# Editing a nanobody against a CdiI immunity protein

The target is a CdiI immunity protein domain-containing protein from Eubacteriales.

Target sequence: MDESVQVKSIFNDFYVLFNANKGVLALYDKYKDSNLFMALIGNLDLAVESDANMIMKETYAFYKRYADRELSDEDWDAAVEDFKRINNAWDNQWCKEHMLELLGILEAQEKERKSKQVA

Starting nanobody, numbered sequentially along the chain: EVQLVESGGGLVQPGGSLRLSCAASGRFDYAYYNGWFRQAPGKGRELVASINGKSGRTYYPDSVEGRFTISRDNAKRMVYLQMNSLRAEDTAVYYCAALLRPPGQPLRLYWGQGTQVTVSS

Folding the sequences together gives this model.
């Protein structure tokens, strides 16, 4: 299962189960190959002790700001600054780990996009 | 190598009780989650109990809430599932699972071999 095409699905499914106080491990079989999903469940106690809904809103907005488009050097600089800003603002390992996976997904999408432009 | 071994399954009458045990061995710091899943013939595998490794917060689906209780003994590396008021529909193979990050390995859900629970008169 391609991690990059599942980001929206993972965020939606996780948000629903997490906020309904249901077991997020129920999603394991669907998303076990996604490093993003594994990061979301890996430090879940830190999510419970924080404003997880606001963190997820901001981290998903970060992904959406840069996903599925061509990124200039200035866009990458902005993404790195957003990454630092979000992680510093929340100072939460759960936030940091899934933000790292989101950045990795953006990087992989850009590499794949550039490789298809060579023709 | 991480290993999980279940025990305590068997045949029980409706309304009866069983206690499943899960012994964990191998090198890891702690379980991020412990859980019990079950799979009945012809059905998908479902989560029936989980416990958060740090907070101790538990989860149960509606089908077993009030009847099943997950607990753990970290000193013995044991996880338990107490099943009360058992019903025929609880008949399934029960698997313990642990979400672990052993040294030098990625975070992964580890599984036991399963233990059969049969609820029949």
């Amino acid at each position: 299962m391609d991690e990059s095409v599942q980001v929206k699905s993972i965020f939606n499914d996780f948000y629903v189960l997490f906020n309904a106080n249901k077991g997020v491990l129920a999603l394991y079989d669907k998303y076990k190959d996604s490093n993003l999903f594994m990061a979301l469940i890996g430090n879940l106690d830190l999510a419970v002790e924080s404003d997880a809904n606001m963190i997820m809103k901001e981290t998903y907005a970060f992904y959406k700001r840069y996903a599925d488009r061509e990124l200039s050097d200035e866009d990458w600089d902005a993404a790195v600054e957003d990454f630092k800003r979000i992680n510093n603002a929340w100072d939460n390992q759960w936030c940091k780990e899934h933000m790292l996976e989101l950045l990795g997904i953006l990087e992989a999408q850009e590499k794949e996009r550039k490789s298809k432009q060579v023709a | 190598e991480v290993q999980l071994v279940e025990s305590g399954g068997g045949l029980v009458q409706p309304g009866g009780s069983l206690r499943l045990s899960c012994a964990a061995s191998g090198r890891f710091d702690y379980a991020y989650y412990n859980g019990w899943f079950r799979q009945a013939p012809g059905k998908g595998r479902e989560l029936v109990a989980s416990i958060n490794g740090k907070s101790g917060r538990t989860y149960y689906p509606d089908s077993v809430e009030g009847r099943f209780t997950i607990s753990r003994d970290n000193a013995k590396r044991m996880v338990y599932l107490q099943m009360n008021s058992l019903r025929a529909e609880d008949t399934a193979v029960y698997y313990c699972a642990a979400l672990l990050r052993p040294p030098g390995q990625p975070l992964r859900l580890y599984w036991g071999q399963g233990t059969q629970v049969t609820v029949s008169s």

Every structure and outcome here is a model's prediction, not an experimental result.

## 1. Y30S and R108L

What do Y30S and R108L do to binding?

Prediction: Nothing notable; binding holds steady, and the starting design remains the reference. Binder position 30, in CDR1, has no stable target contact with either side chain. In CDR3, R108 only grazes target Y28 and M38, and leucine grazes just M38. Both positions appear peripheral.

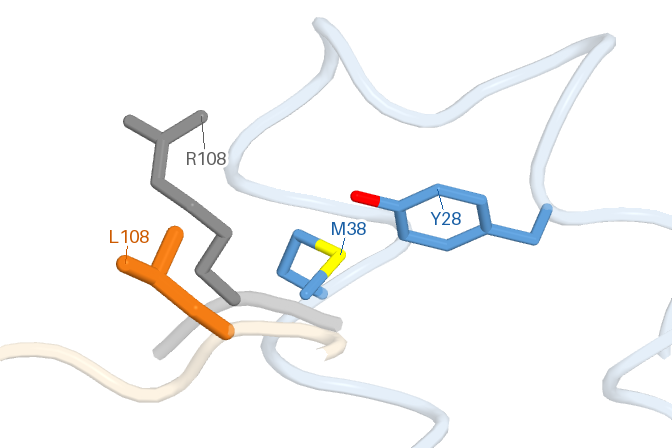
R108L beside target Y28 and M38, with the old side chain gray, the new one orange and target residues blue. Each close-up shows one of several predicted models, with close polar atoms joined by dashes; some don't hold up in repeat predictions, and the text doesn't count them.

## 2. L107I and R108A

Claim: the L107I/R108A variant and the reference bind the target about equally. True or false?

Prediction: False; the variant binds far worse and is dropped. Binder L107, in CDR3, rests against target M38 in the reference. Isoleucine branches closer to the backbone, and alanine removes most of the neighbouring side chain. The variant cannot be placed reliably on the target, so no new contacts explain the loss.

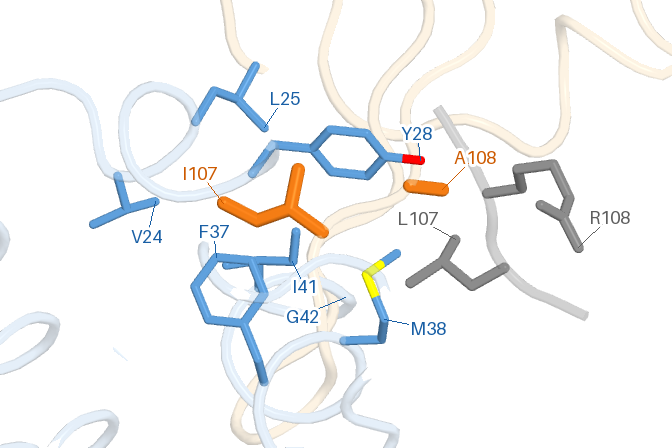
L107I and R108A, laid onto the reference pose, near target Y28, M38, I41 and G42.

## 3. R57L and L107R

Does the R57L/L107R variant still hold onto the target as well as before?

Prediction: No, it holds on less well, and the reference stays. Leucine cannot make the side-chain hydrogen bond that binder R57, in CDR2, offers target N21. Arginine at 107 brings a charge to a nonpolar contact with target M38. Either could hurt, but the variant's placement is too uncertain to say.

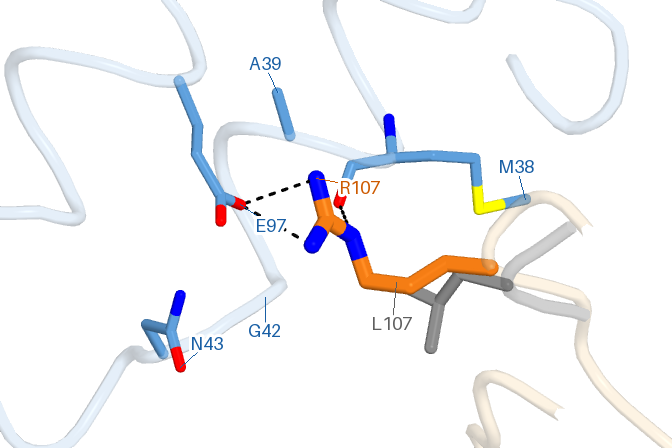
L107R near target M38, G42, N43 and E97.

## 4. L100G

Would the L100G variant bind the target better or worse than the reference?

Prediction: Worse, so leucine stays. Binder L100, in CDR3, has no lasting target contact, yet with glycine the complex has no dependable pose. Contacts do not explain this; glycine may loosen a loop that needs to hold its shape.

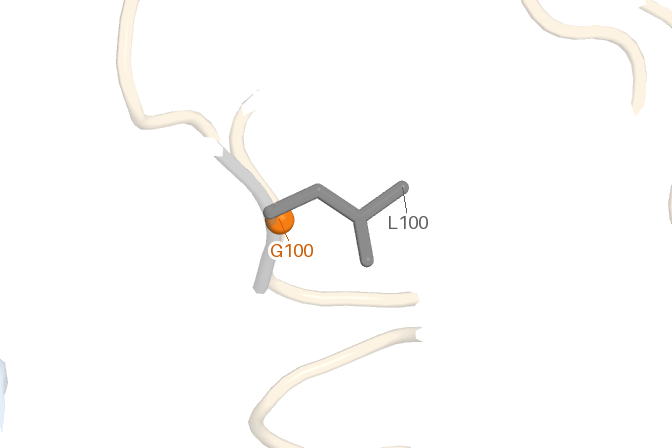
L100G, with no target residue close enough to be drawn.

## 5. L107I and L109F

Is the L107I/L109F variant a weaker or stronger partner for the target?

Prediction: Weaker, it appears, and neither edit is kept. In the reference, these CDR3 leucines lie against target M38 and Y28, respectively. The replacements are still hydrophobic but differently shaped, and the variant's pose is uncertain. L107I now features in two losses, though never alone, so its share is unknown.

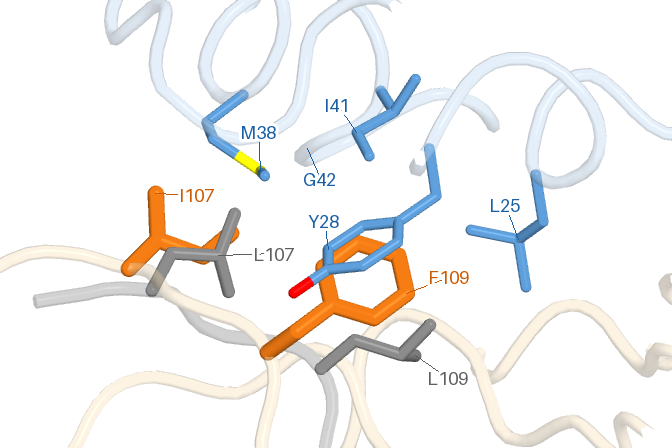
L109F and L107I near target L25, Y28, M38 and I41.

## 6. N52T

What does N52T do to binding?

Prediction: It strengthens binding, and the variant becomes the reference. Binder N52, in CDR2, only brushes target L44 and D45. Threonine sits against L44 and hydrogen-bonds to D45, its methyl and hydroxyl plausibly suiting this mixed patch. Nearby, binder K54 gains a backbone hydrogen bond to target D45, while binder R57 meets target V48 and binder Y33 meets target V24.

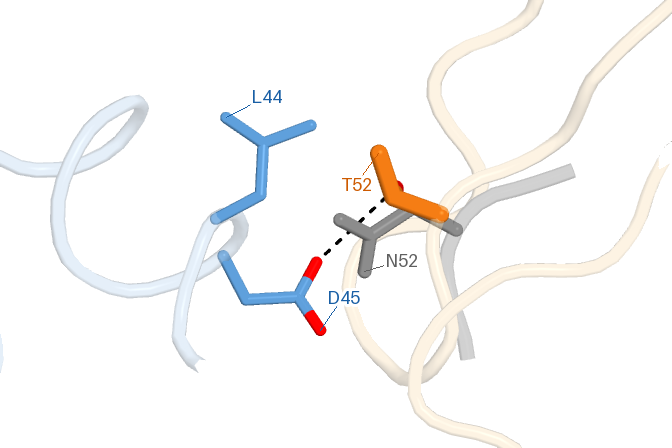
N52T beside target L44 and D45.

## 7. G53A and L109M

Claim: the G53A/L109M variant and the reference bind the target about equally. True or false?

Prediction: False; the variant binds better, and both edits carry forward. Binder M109 keeps leucine's contact with target Y28 and also reaches L25, perhaps because methionine is longer and more flexible. Alanine at 53 gives up glycine's faint contact with target D45 but may steady CDR2. Binder R101 gains a salt bridge to target E97, while binder T52 loses its contact with target L44. Neither edit can be credited alone.

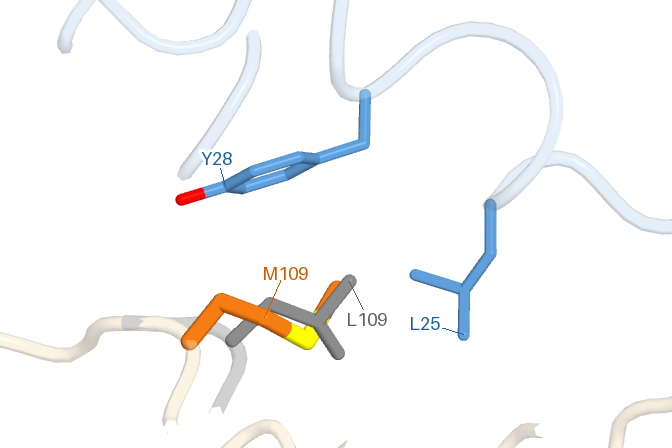
L109M beside target L25 and Y28.

## 8. Y32I and S50R

Does the Y32I/S50R variant still hold onto the target as well as before?

Prediction: No, it holds on far less well and is discarded. Binder Y32, in CDR1, covers target G42 and N43, whereas isoleucine only skims G42. In CDR2, S50 lightly touches target G23 and L25; arginine brushes only L25, a poor match for its charge. Binder L47 loses target G23, and binder D62 loses its salt bridge to target K22. New hydrogen bonds from binder Y33 and R101 to the target backbone apparently do not compensate.

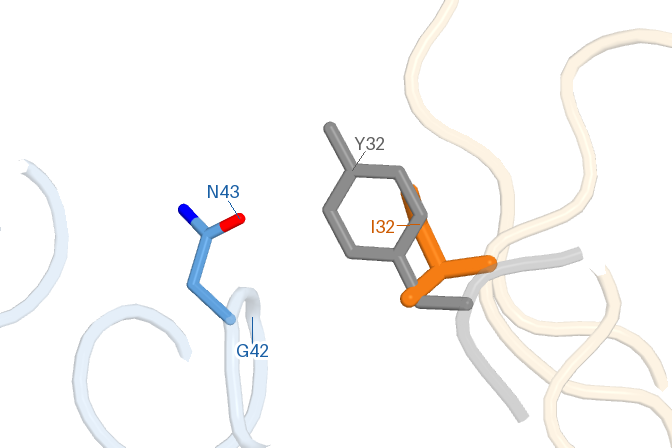
Y32I beside target G42 and N43.

## 9. F28D and Y33D

Would the F28D/Y33D variant bind the target better or worse than the reference?

Prediction: Far better, and it becomes the reference. Both edits lie in CDR1, where position 28 has no stable target contact before or after. Binder Y33 nestles against target V24, L25 and L44; aspartate gives this up and sits near the like charge of target D45. Binder Y32 also loses target G42, and binder M109 loses target L25.

In exchange, binder A53 gains a backbone hydrogen bond to target D45, and binder L107 reaches target I41. Removing the rings may let the loops settle differently, but the contacts do not explain so large a gain or show which edit drives it.

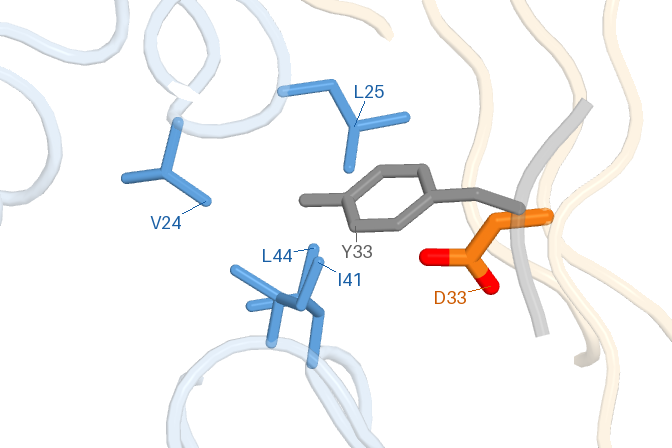
Y33D near target V24, L25, I41 and L44.

## 10. S55K and Y59S

Is the S55K/Y59S variant a weaker or stronger partner for the target?

Prediction: Apparently neither, so the reference stands. Binder S55, in CDR2, hydrogen-bonds to target D45 through both backbone and side chain. Lysine keeps the backbone bond, leans on D45 and forms a salt bridge with target E49. Binder Y59 lies against target N21 and G23; serine loses G23 but hydrogen-bonds to N21. These trades may cancel.

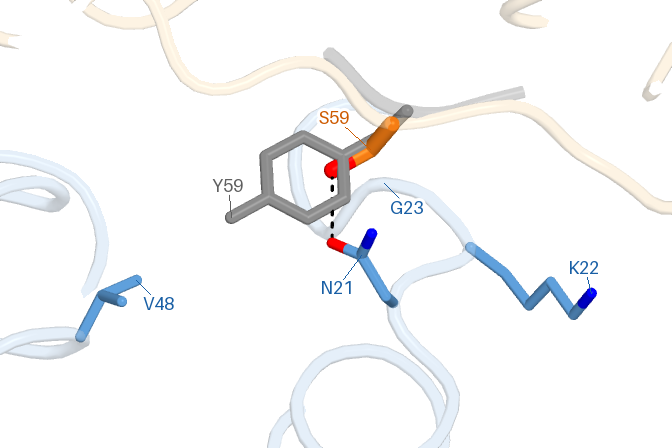
Y59S near target N21, K22, G23 and V48.

## 11. L107T

What does L107T do to binding?

Prediction: Little changes, and leucine is retained. Binder L107 touches target M38 and I41, while threonine touches M38 and G42. A smaller, partly polar side chain seems acceptable here. Since threonine branches like isoleucine, branching alone is an unlikely explanation for the earlier L107I results.

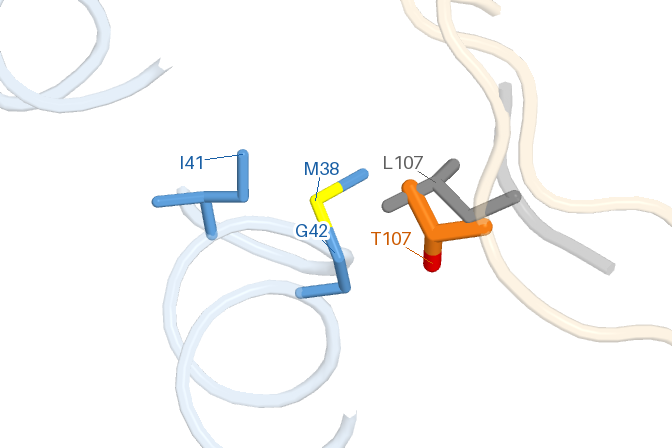
L107T beside target M38, I41 and G42.

## 12. Y59Q and L99F

Claim: the Y59Q/L99F variant and the reference bind the target about equally. True or false?

Prediction: False; the variant binds far worse and is set aside. Glutamine at binder position 59 preserves tyrosine's contacts with target N21 and G23. In CDR3, L99 presses against target I41, and phenylalanine extends this to L25 and M38. The wider contact does not explain the loss. The ring may crowd the site, though the edits are not tested separately.

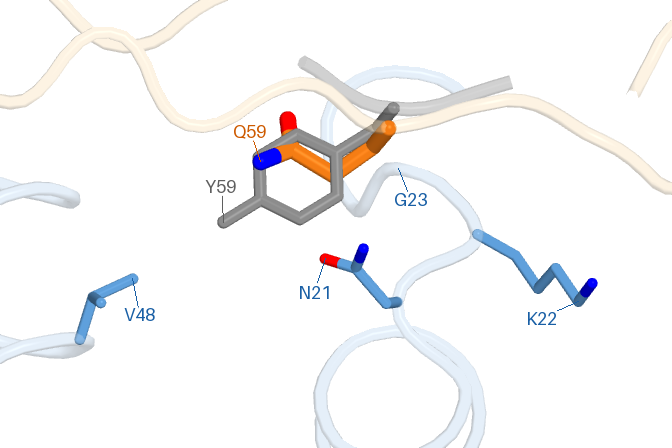
Y59Q near target N21, K22, G23 and V48.

## 13. S55N

Does the S55N variant still hold onto the target as well as before?

Prediction: Yes, about as well, and the reference is unchanged. Asparagine keeps the backbone bond to target D45 but makes its side-chain hydrogen bond to target E49 instead. Binder R57 gains a salt bridge to E49, while binder A53 loses its bond to D45 and binder L107 loses target I41. The rearrangement brings no evident benefit.

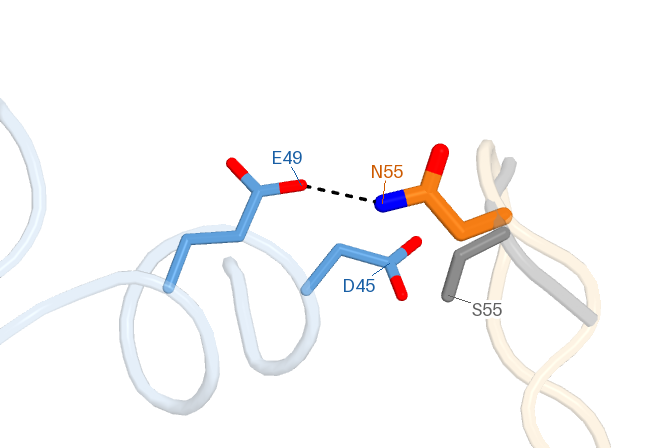
S55N beside target D45 and E49.

## 14. L99P

Would the L99P variant bind the target better or worse than the reference?

Prediction: Far worse, so L99 stays. Leucine's firm contact with target I41 gives way to proline's glancing ones with I41 and L25. Proline is shorter and constrains the backbone, so it may both underfill the site and distort CDR3. In the framework, binder E65 loses its salt bridge to target K22, and binder R45 comes near the like charge of target K32.

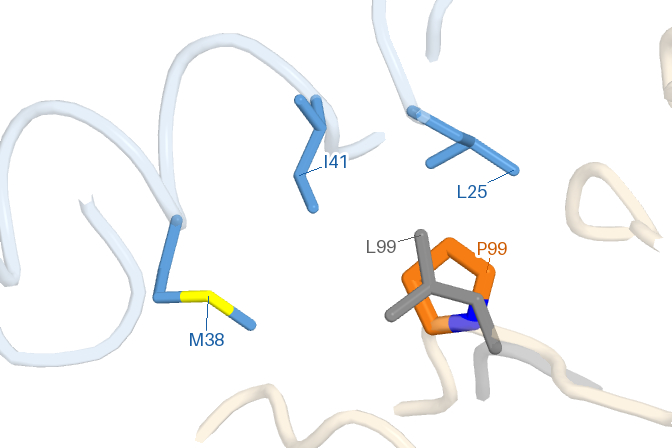
L99P near target L25, M38 and I41.

## 15. S50H and S55L

Is the S50H/S55L variant a weaker or stronger partner for the target?

Prediction: Apparently neither, and the edits are not kept. Histidine turns binder S50's light touch on target L25 into a fuller contact. Leucine at 55 loses serine's side-chain hydrogen bond but lies against target D45 and E49. The backbone bond to D45 survives again, which may explain why this position accepts such different side chains.

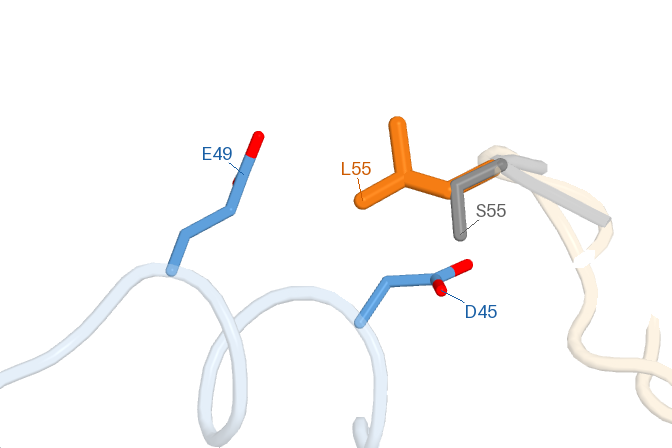
S55L beside target D45 and E49.

## 16. A53R and K54N

What do A53R and K54N do to binding?

Prediction: Nothing notable, so the reference remains. Binder R53 loses alanine's backbone hydrogen bond to target D45 and only grazes G42 and D45. Binder N54 keeps lysine's backbone bond to D45, and binder D33 no longer sits close to that acid. Shifting the positive charge along CDR2 yields no salt bridge.

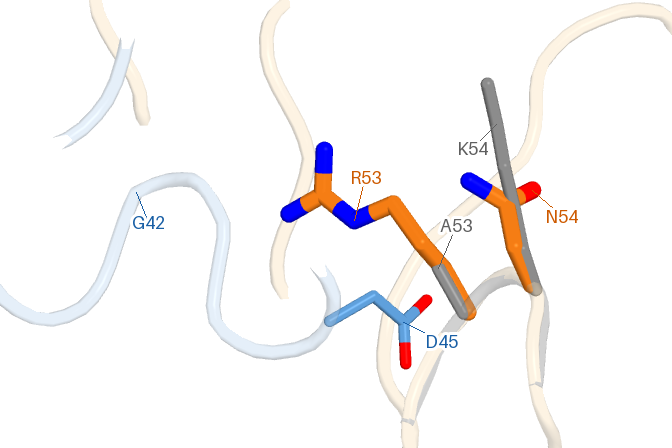
A53R and K54N near target G42 and D45.

## 17. R101T

Claim: the R101T variant and the reference bind the target about equally. True or false?

Prediction: True, about equally, and arginine stays. In this reference, binder R101 in CDR3 only just reaches target E97, and threonine makes no stable contact. That charge pairing seems to contribute little.

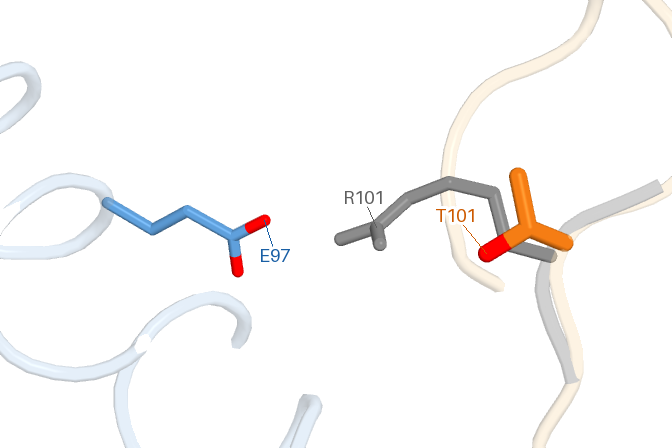
R101T near target E97.

## What this target wants from a binder

The best design overall is variant 9, which carries F28D, Y33D, N52T, G53A and L109M. It is predicted to bind far better than the start, with a confidently modelled interface.

Final sequence: EVQLVESGGGLVQPGGSLRLSCAASGRDDYAYDNGWFRQAPGKGRELVASITAKSGRTYYPDSVEGRFTISRDNAKRMVYLQMNSLRAEDTAVYYCAALLRPPGQPLRMYWGQGTQVTVSS

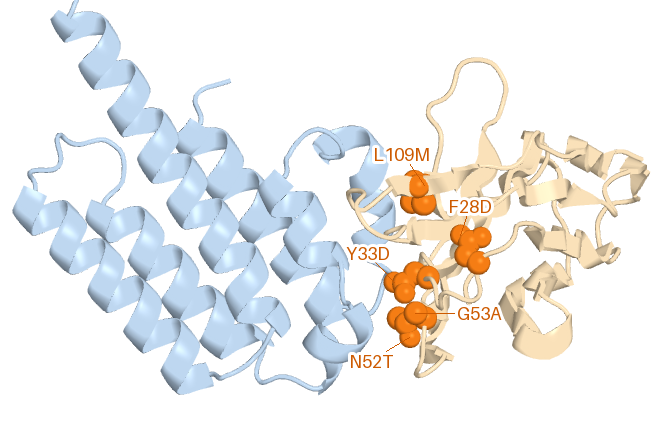
The final complex, with the target pale blue, the binder pale orange and side chains that differ from the start as orange spheres.

The predictions favor a CDR2 that surrounds target D45 with hydrogen bonds, from binder T52, the S55 side chain and the backbone of positions 53 to 55. Threonine at 52 is the only edit that improves predicted binding in isolation. Positions 53 to 55 accept varied side chains, and reaching target E49 adds no clear advantage.

They also favor nonpolar contacts along the target's helices: binder L99 on target I41, L107 on M38 and I41, and M109 and W111 on Y28. Threonine also serves at 107. From the binder's framework, F37 and L47 cover target L25, while R45 pairs with target D29, and D62 and E65 with target K22. These framework residues are never edited, so their importance is inferred from contacts. In CDR1, aspartates at 28 and 33 are favored together over the aromatic residues, for unclear reasons.

The clearest edits to avoid are proline at binder position 99 and glycine at 100. Y32I with S50R, Y59Q with L99F, R57L with L107R, and L107I with either R108A or L109F are disfavored as pairs. Extra contacts alone do not ensure better predicted binding, and a residue that makes none can still matter.